The target is the bacterial CRISPR system Cms protein Csm2.

Target sequence: MPNGRHRGGHGGNRVGPGIPNPRPVRYYTDDGRLDPALVDELAQKRAEEFRALKSTQLRRFFDEVQAIRRQWELEAGKGKDPDEAFSEVRARFAMLKARGVYAKGRMRREIPDAFVQFLVDHVHAVKTARDFQAFLRHFEAVVAFHKYLARE

Starting minibinder sequence: MSFVDELLREIEDGSEEAVETLLSLLRNYEENPDSPEYRRFLARLRRAGRRMSFDRLESIFQRLARSGDLSADEAADIVALMMVDPD

This is the structural model for those sequences.
């Protein structure tokens, strides 16, 4: 079980049994620009990996992320800088991975492992408001590609 | 009611000592993650979590996240362990 500095677990890259270890995510290139793959090839790959996830289930998670964004914007409207505003919603954002694990535990056949992995990766990778904005663009693209793929 | 059930109830009730006890147990088991003792502890934790609504699990999350020793990400990991299907 991890403490403050530890991400270890058994099952290879897992944080603990039944929860995948986060994979690296790159939001910005070395020159500080949004990685264009996030809104293109990576978003398509993610949508393909959890194609079996129903659009209604994906929408539930996307709607929660959008609610977090709106709360973040409200906090920024109180005069906080973007990172201070993000700190007010960080706990809610971190809880996305737990929501994914919870959904998997209740709907094992309906929630792909790849979707839980997606949530774990991004909850771990997003540290700043700027990362959160990149994640928002990425997830919007994932939803768009998923809607196209899941029409069948 | 098992030791784990009582521990989680105390955490919900705001016991900082119960939070420290849970964290200490998890730290000790991390040193030997393949042990039968750790597997049994996790199984009991998951069984207890399965009986809880998401709101109760979120309350436990909030108690853990207020600990000086955990980030929100780490607190979410611990609560997520309780949410994994035990079977």
């Amino acid at each position: 079980m991890p403490n403050g500095r530890h991400r270890g677990g058994h099952g290879g890259n897992r944080v603990g049994p039944g929860i995948p270890n986060p994979r690296p995510v790159r939001y910005y290139t070395d020159d500080g620009r949004l990685d264009p793959a996030l809104v293109d090839e990576l978003a398509q790959k993610r949508a393909e990996e959890f194609r079996a996830l129903k659009s209604t289930q994906l929408r539930r998670f996307f709607d929660e992320v959008q609610a977090i964004r709106r709360q973040w914007e409200l906090e920024a409207g109180k005069g906080k800088d973007p990172d201070e505003a993000f700190s007010e919603v960080r706990a809610r954002f971190a809880m996305l991975k737990a929501r994914g694990v919870y959904a998997k535990g209740r709907m094992r056949r309906e929630i792909p492992d790849a979707f839980v992995q997606f949530l774990v990766d991004h909850v771990h990778a997003v540290k700043t408001a700027r990362d959160f904005q990149a994640f928002l663009r990425h997830f919007e693209a994932v939803v768009a590609f998923h809607k196209y793929l899941a029409r069948e | 009611m098992s030791f784990v059930d009582e521990l989680l109830r105390e955490i919900e009730d705001g016991s900082e000592e119960a939070v420290e006890t849970l964290l200490s147990l998890l730290r000790n088991y991390e040193e030997n993650p393949d042990s039968p003792e750790y597997r049994r502890f996790l199984a009991r934790l998951r069984r207890a979590g399965r009986r809880m609504s998401f709101d109760r699990l979120e309350s436990i999350f909030q108690r853990l996240a207020r600990s000086g020793d955990l980030s929100a990400d780490e607190a979410a990991d611990i609560v997520a362990l309780m949410m994994v299907d035990p079977d």

All structures and binding effects described here come from computation rather than measurement.

## Design 1: D73F

In the starting binder, which is the first template, D73 of helix 5 forms a salt bridge and a backbone hydrogen bond with target K97 and a hydrogen bond with target H124. Swapping it for phenylalanine underperforms badly in silico. No reliable binding pose emerges. The lost polar bonds or a poorly fitting ring may be responsible in this template.

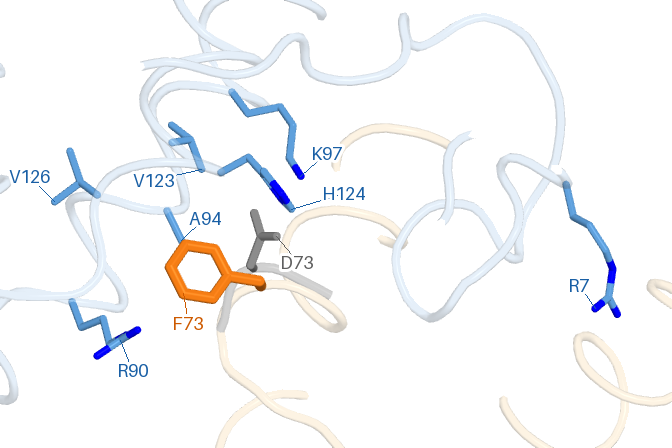
D73F near target K97 and H124, with the old side chain in gray, the new one in orange and target residues in blue. These views use one predicted model apiece and draw its polar contacts as dashes; the text counts only contacts that most of the models share.

## Design 2: D34M

Binder D34 lies in a loop and has no lasting target contact. With methionine here, the design ranks about level with the template. The pose shifts, but M34 also finds no steady partner, which probably explains the indifference.

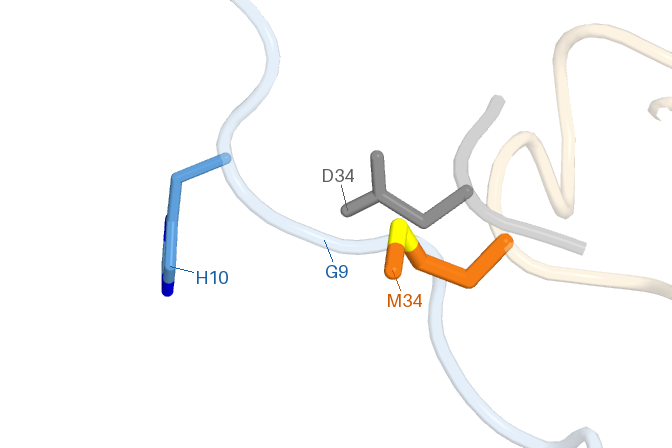
D34M near target G9 and H10.

## Design 3: M83V

M83, in binder helix 5, rests against target A98, V101 and Y102. The valine swap outperforms the template in silico and becomes the new template. V83 retains V101 and Y102, while binder V79 now packs against A98. A compact hydrophobic side chain may let the two helices settle together more closely.

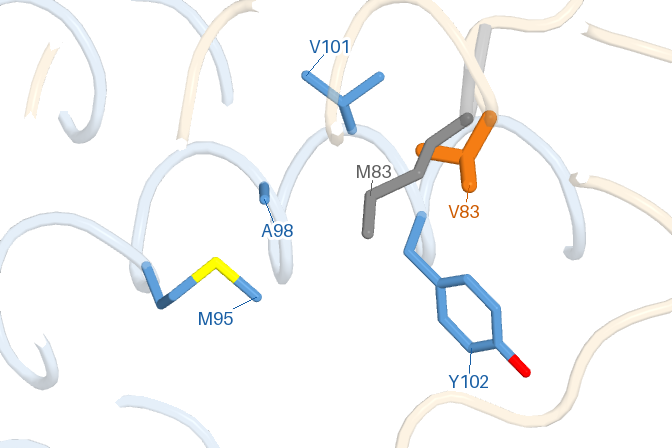
M83V beside target A98, V101 and Y102.

## Design 4: V79W

One helical turn earlier, binder V79 touches target M95 and A98. Tryptophan ranks far worse, and the complex cannot be modelled with confidence. The large indole ring probably does not fit between the packed helices.

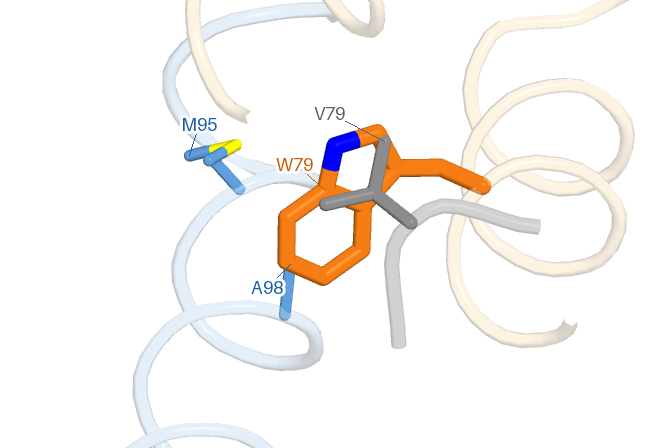
V79W beside target M95 and A98.

## Design 5: A72V

A72 of binder helix 5 sits against target A91. The ranking is essentially unchanged by valine, so the template stays. V72 keeps the same partner, and binder D87 gains a backbone hydrogen bond to target R108. There seems to be room for a little more bulk here, but no reward for it.

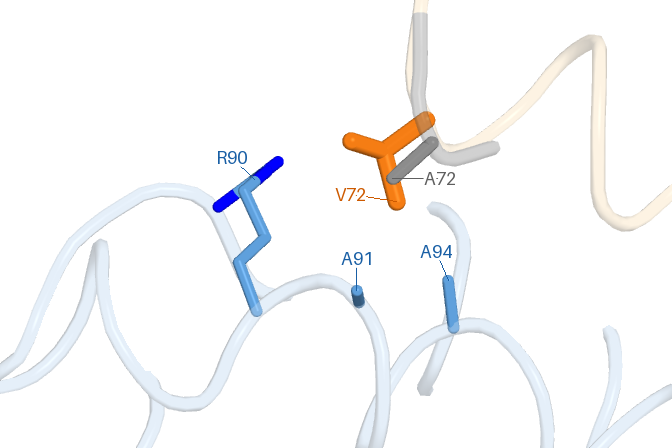
A72V near target R90, A91 and A94.

## Design 6: A76L

Binder A76, also in helix 5, contacts target A94 and K97. Leucine underperforms the template by a wide margin in silico and yields no dependable pose. Alanine allows a close approach between helices, which a larger side chain plausibly obstructs.

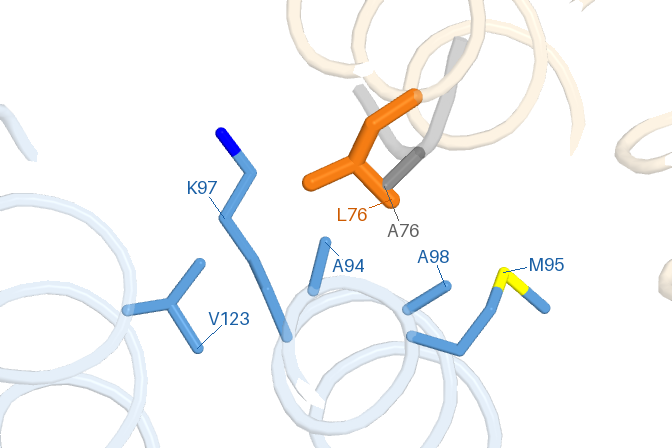
A76L near target A94, M95 and K97.

## Design 7: A80S

A80 continues the same face of binder helix 5, meeting target A98 and V101. Serine ranks neither better nor worse. S80 still touches V101 and reaches target I19 in place of A98, so its small size probably makes the added hydroxyl tolerable.

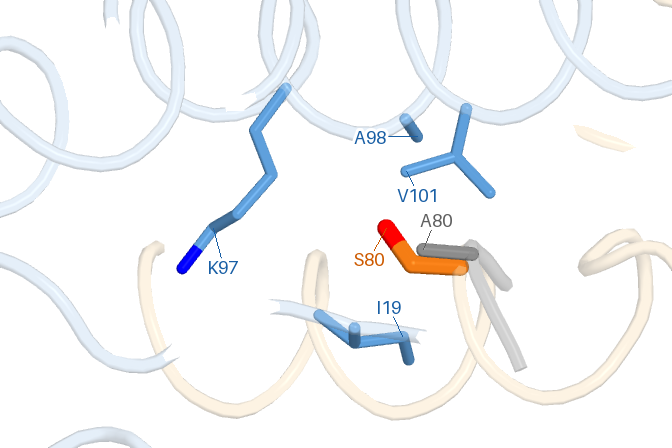
A80S among target I19, A98 and V101.

## Design 8: E30A

In binder helix 2, E30 lies against target R14 and forms a salt bridge with it. The alanine design performs on a par with the template in silico. A30 has no stable target contact, suggesting that this ion pair with a target loop contributes little to predicted binding.

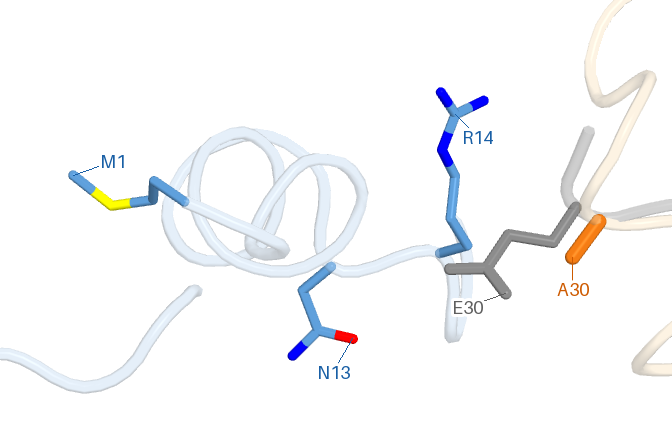
E30A near target N13 and R14.

## Design 9: R27E

Binder R27, a turn earlier in helix 2, makes no persistent contact with the target. Reversing its charge leaves the ranking much as it was. Although glutamate could in principle complement the arginine-rich target loop, E27 forms no lasting interaction.

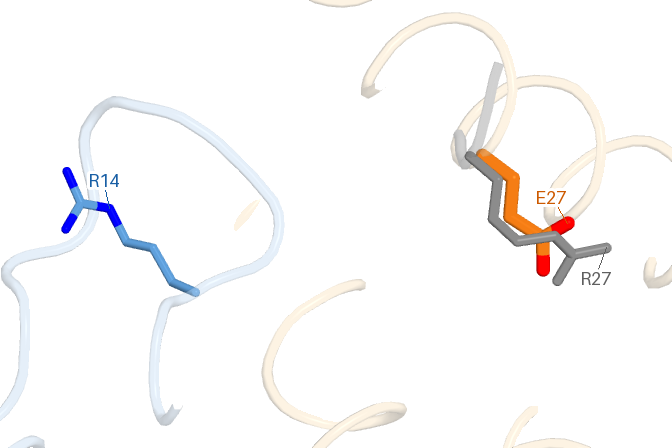
R27E near target R14.

## Design 10: F54D

F54 of binder helix 4 packs against target M95, A98, R99 and Y102. With aspartate, the design ranks much worse. D54 retains only Y102, and binder A76 loses target K97, although the backbone of binder M52 gains a hydrogen bond to Y102. A short, charged side chain is probably a poor substitute for a ring covering this largely nonpolar patch.

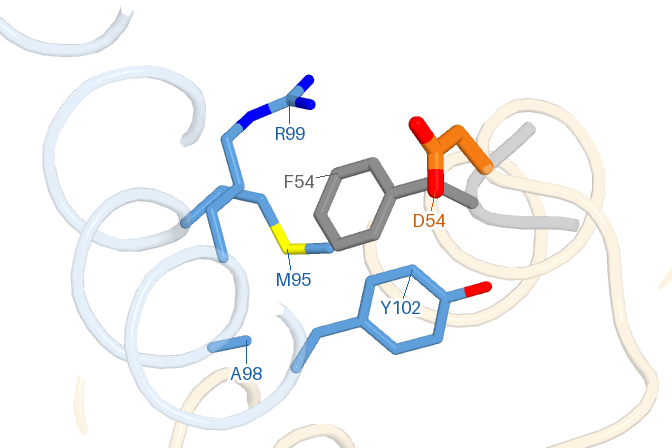
F54D beside target M95, A98, R99 and Y102.

## Design 11: E58V

Binder E58, one turn along helix 4, forms a salt bridge with target R99. Valine strongly outperforms the template in silico, and M83V/E58V becomes the template. The pose shifts, with V58 and binder Q62 both packing against target M95. Besides the salt bridge, the binder gives up hydrogen bonds from R46 to the target P17 backbone and from the R50 and M52 backbones to target R106. Nonpolar packing around M95 appears to be worth more than these polar links.

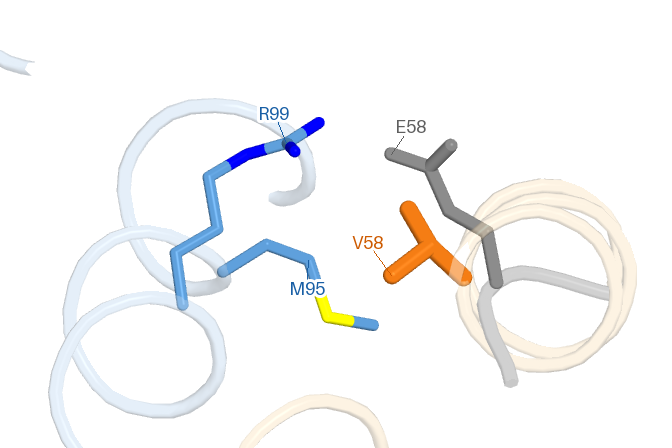
E58V beside target M95 and R99.

## Design 12: A76V

In the new template, binder A76 lies against target A94 and M95. The valine swap ranks far worse. V76 keeps both partners and adds target K97, but the pose moves. Binder V58 and Q62 lose M95, and binder A72 loses target R90. The backbone bonds to R106 return and binder F54 reaches M95, evidently without compensating. As with leucine, extra bulk at position 76 seems to disturb the fit between the helices.

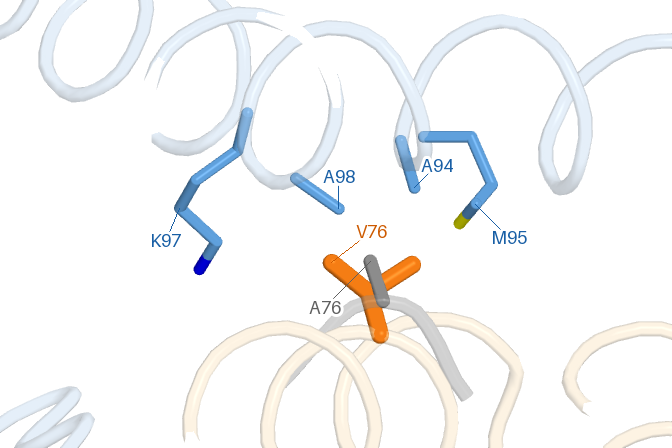
A76V beside target A94, M95 and K97.

## Design 13: Q62A

Q62, in binder helix 4, rests on target R92 and M95. Shortening it to alanine makes no appreciable difference to the ranking. A62 only grazes target A91 and M95, which suggests that the glutamine's packing is dispensable.

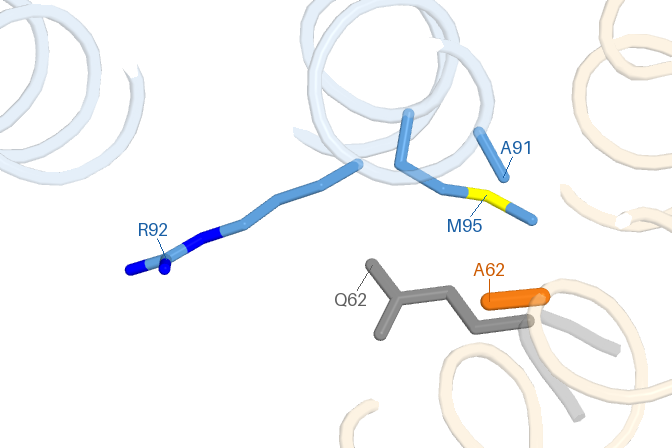
Q62A near target A91, R92 and M95.

## Design 14: E74Q

E74 of binder helix 5 paired with target R7 in the starting complex but has no steady partner in the template. Glutamine ranks about the same. Q74 is likewise unengaged, so the charge here appears unimportant.

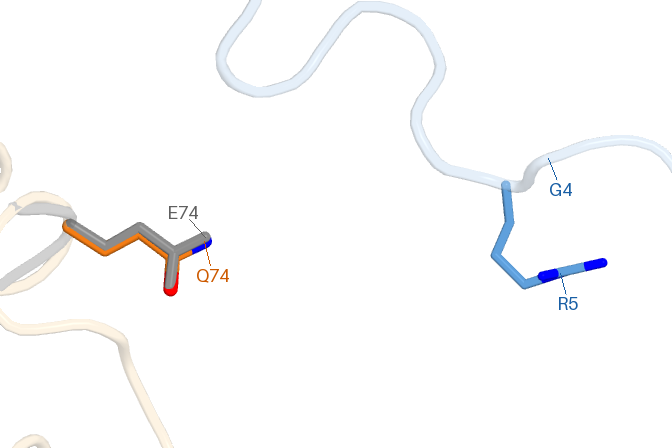
E74Q near target G4 and R5.

## Design 15: D73W

Binder D73 now only brushes target A94. The tryptophan design roughly matches the template in silico and is not carried forward. In a shifted pose, W73 packs against target G11, R90 and K127 and hydrogen-bonds to the target V123 backbone. Binder D77 gains a hydrogen bond to the target R14 backbone, but it and binder L81 both lose target V15, so gains and losses may cancel. The contrast with D73F could reflect the changed template, in which D73 no longer has polar bonds to lose.

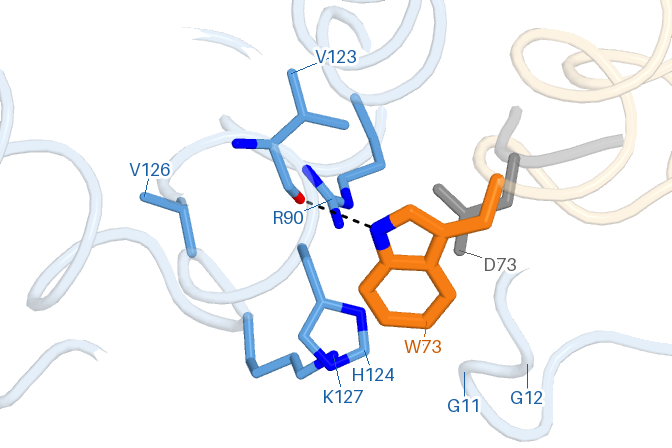
D73W among target G11, R90, V123 and K127.

## Design 16: F61Y

F61, in binder helix 4, makes only light contact with target M95. Adding a hydroxyl to its ring causes the design to underperform severely in silico. Y61 packs against target A91 and M95 and hydrogen-bonds to the A91 backbone. The pose shifts, restoring the bonds from binder R46 and R50 and moving binder F54 from target A98 to M95, while binder V58 and Q62 lose M95. As in A76V, the penalty may come from giving up the arrangement that E58V established.

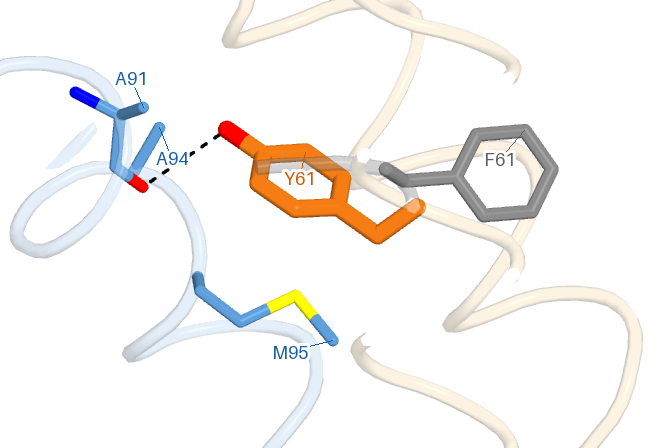
F61Y beside target A91, A94 and M95.

## Design 17: D77N

D77 of binder helix 5 touches target V15 and forms a salt bridge with target K97. Asparagine holds about the same rank as the template. N77 hydrogen-bonds to K97, binder L81 trades target V15 for G16, and binder Y38 meets target P17. A neutral polar partner for the lysine seems sufficient.

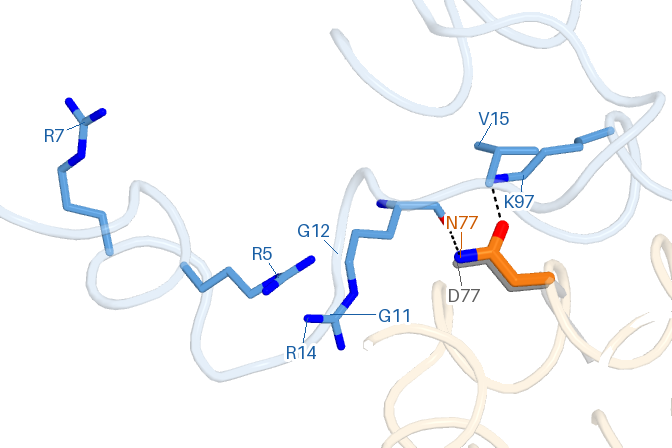
D77N near target V15 and K97.

## What the target asks of a binder

The best design is M83V/E58V, which ranks far better than the starting binder and has a confidently predicted interface.

Final sequence: MSFVDELLREIEDGSEEAVETLLSLLRNYEENPDSPEYRRFLARLRRAGRRMSFDRLVSIFQRLARSGDLSADEAADIVALMVVDPD

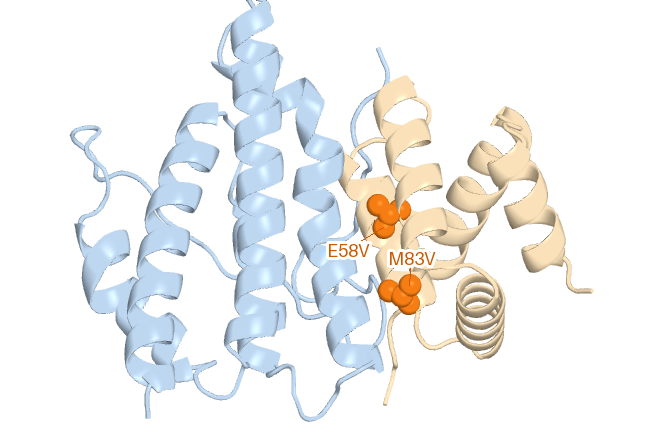
The final complex, with the target in pale blue, the binder in pale orange and the side chains changed by M83V/E58V as orange spheres.

The predictions favor close, mostly nonpolar packing of binder helices 4 and 5 against the target helix bearing A94, M95, A98, V101 and Y102. On helix 4, the preferred residues are phenylalanine at 54, covering target A98, R99 and Y102, and valine at 58, against target M95. On helix 5, they are alanine at 76, valine at 79 and a compact valine at 83, with a small residue, alanine or serine, at 80. Binder position 77 can meet target K97 with either aspartate or asparagine.

The swaps tried at binder positions 27, 30, 34, 62, 72 and 74 have little predicted effect, and position 73 gives mixed results with aromatic residues. The changes to avoid are added bulk at 76 or 79, aspartate at 54 and tyrosine at 61. Extra hydrogen bonds and salt bridges are not favored when they come at the expense of the packing around target M95.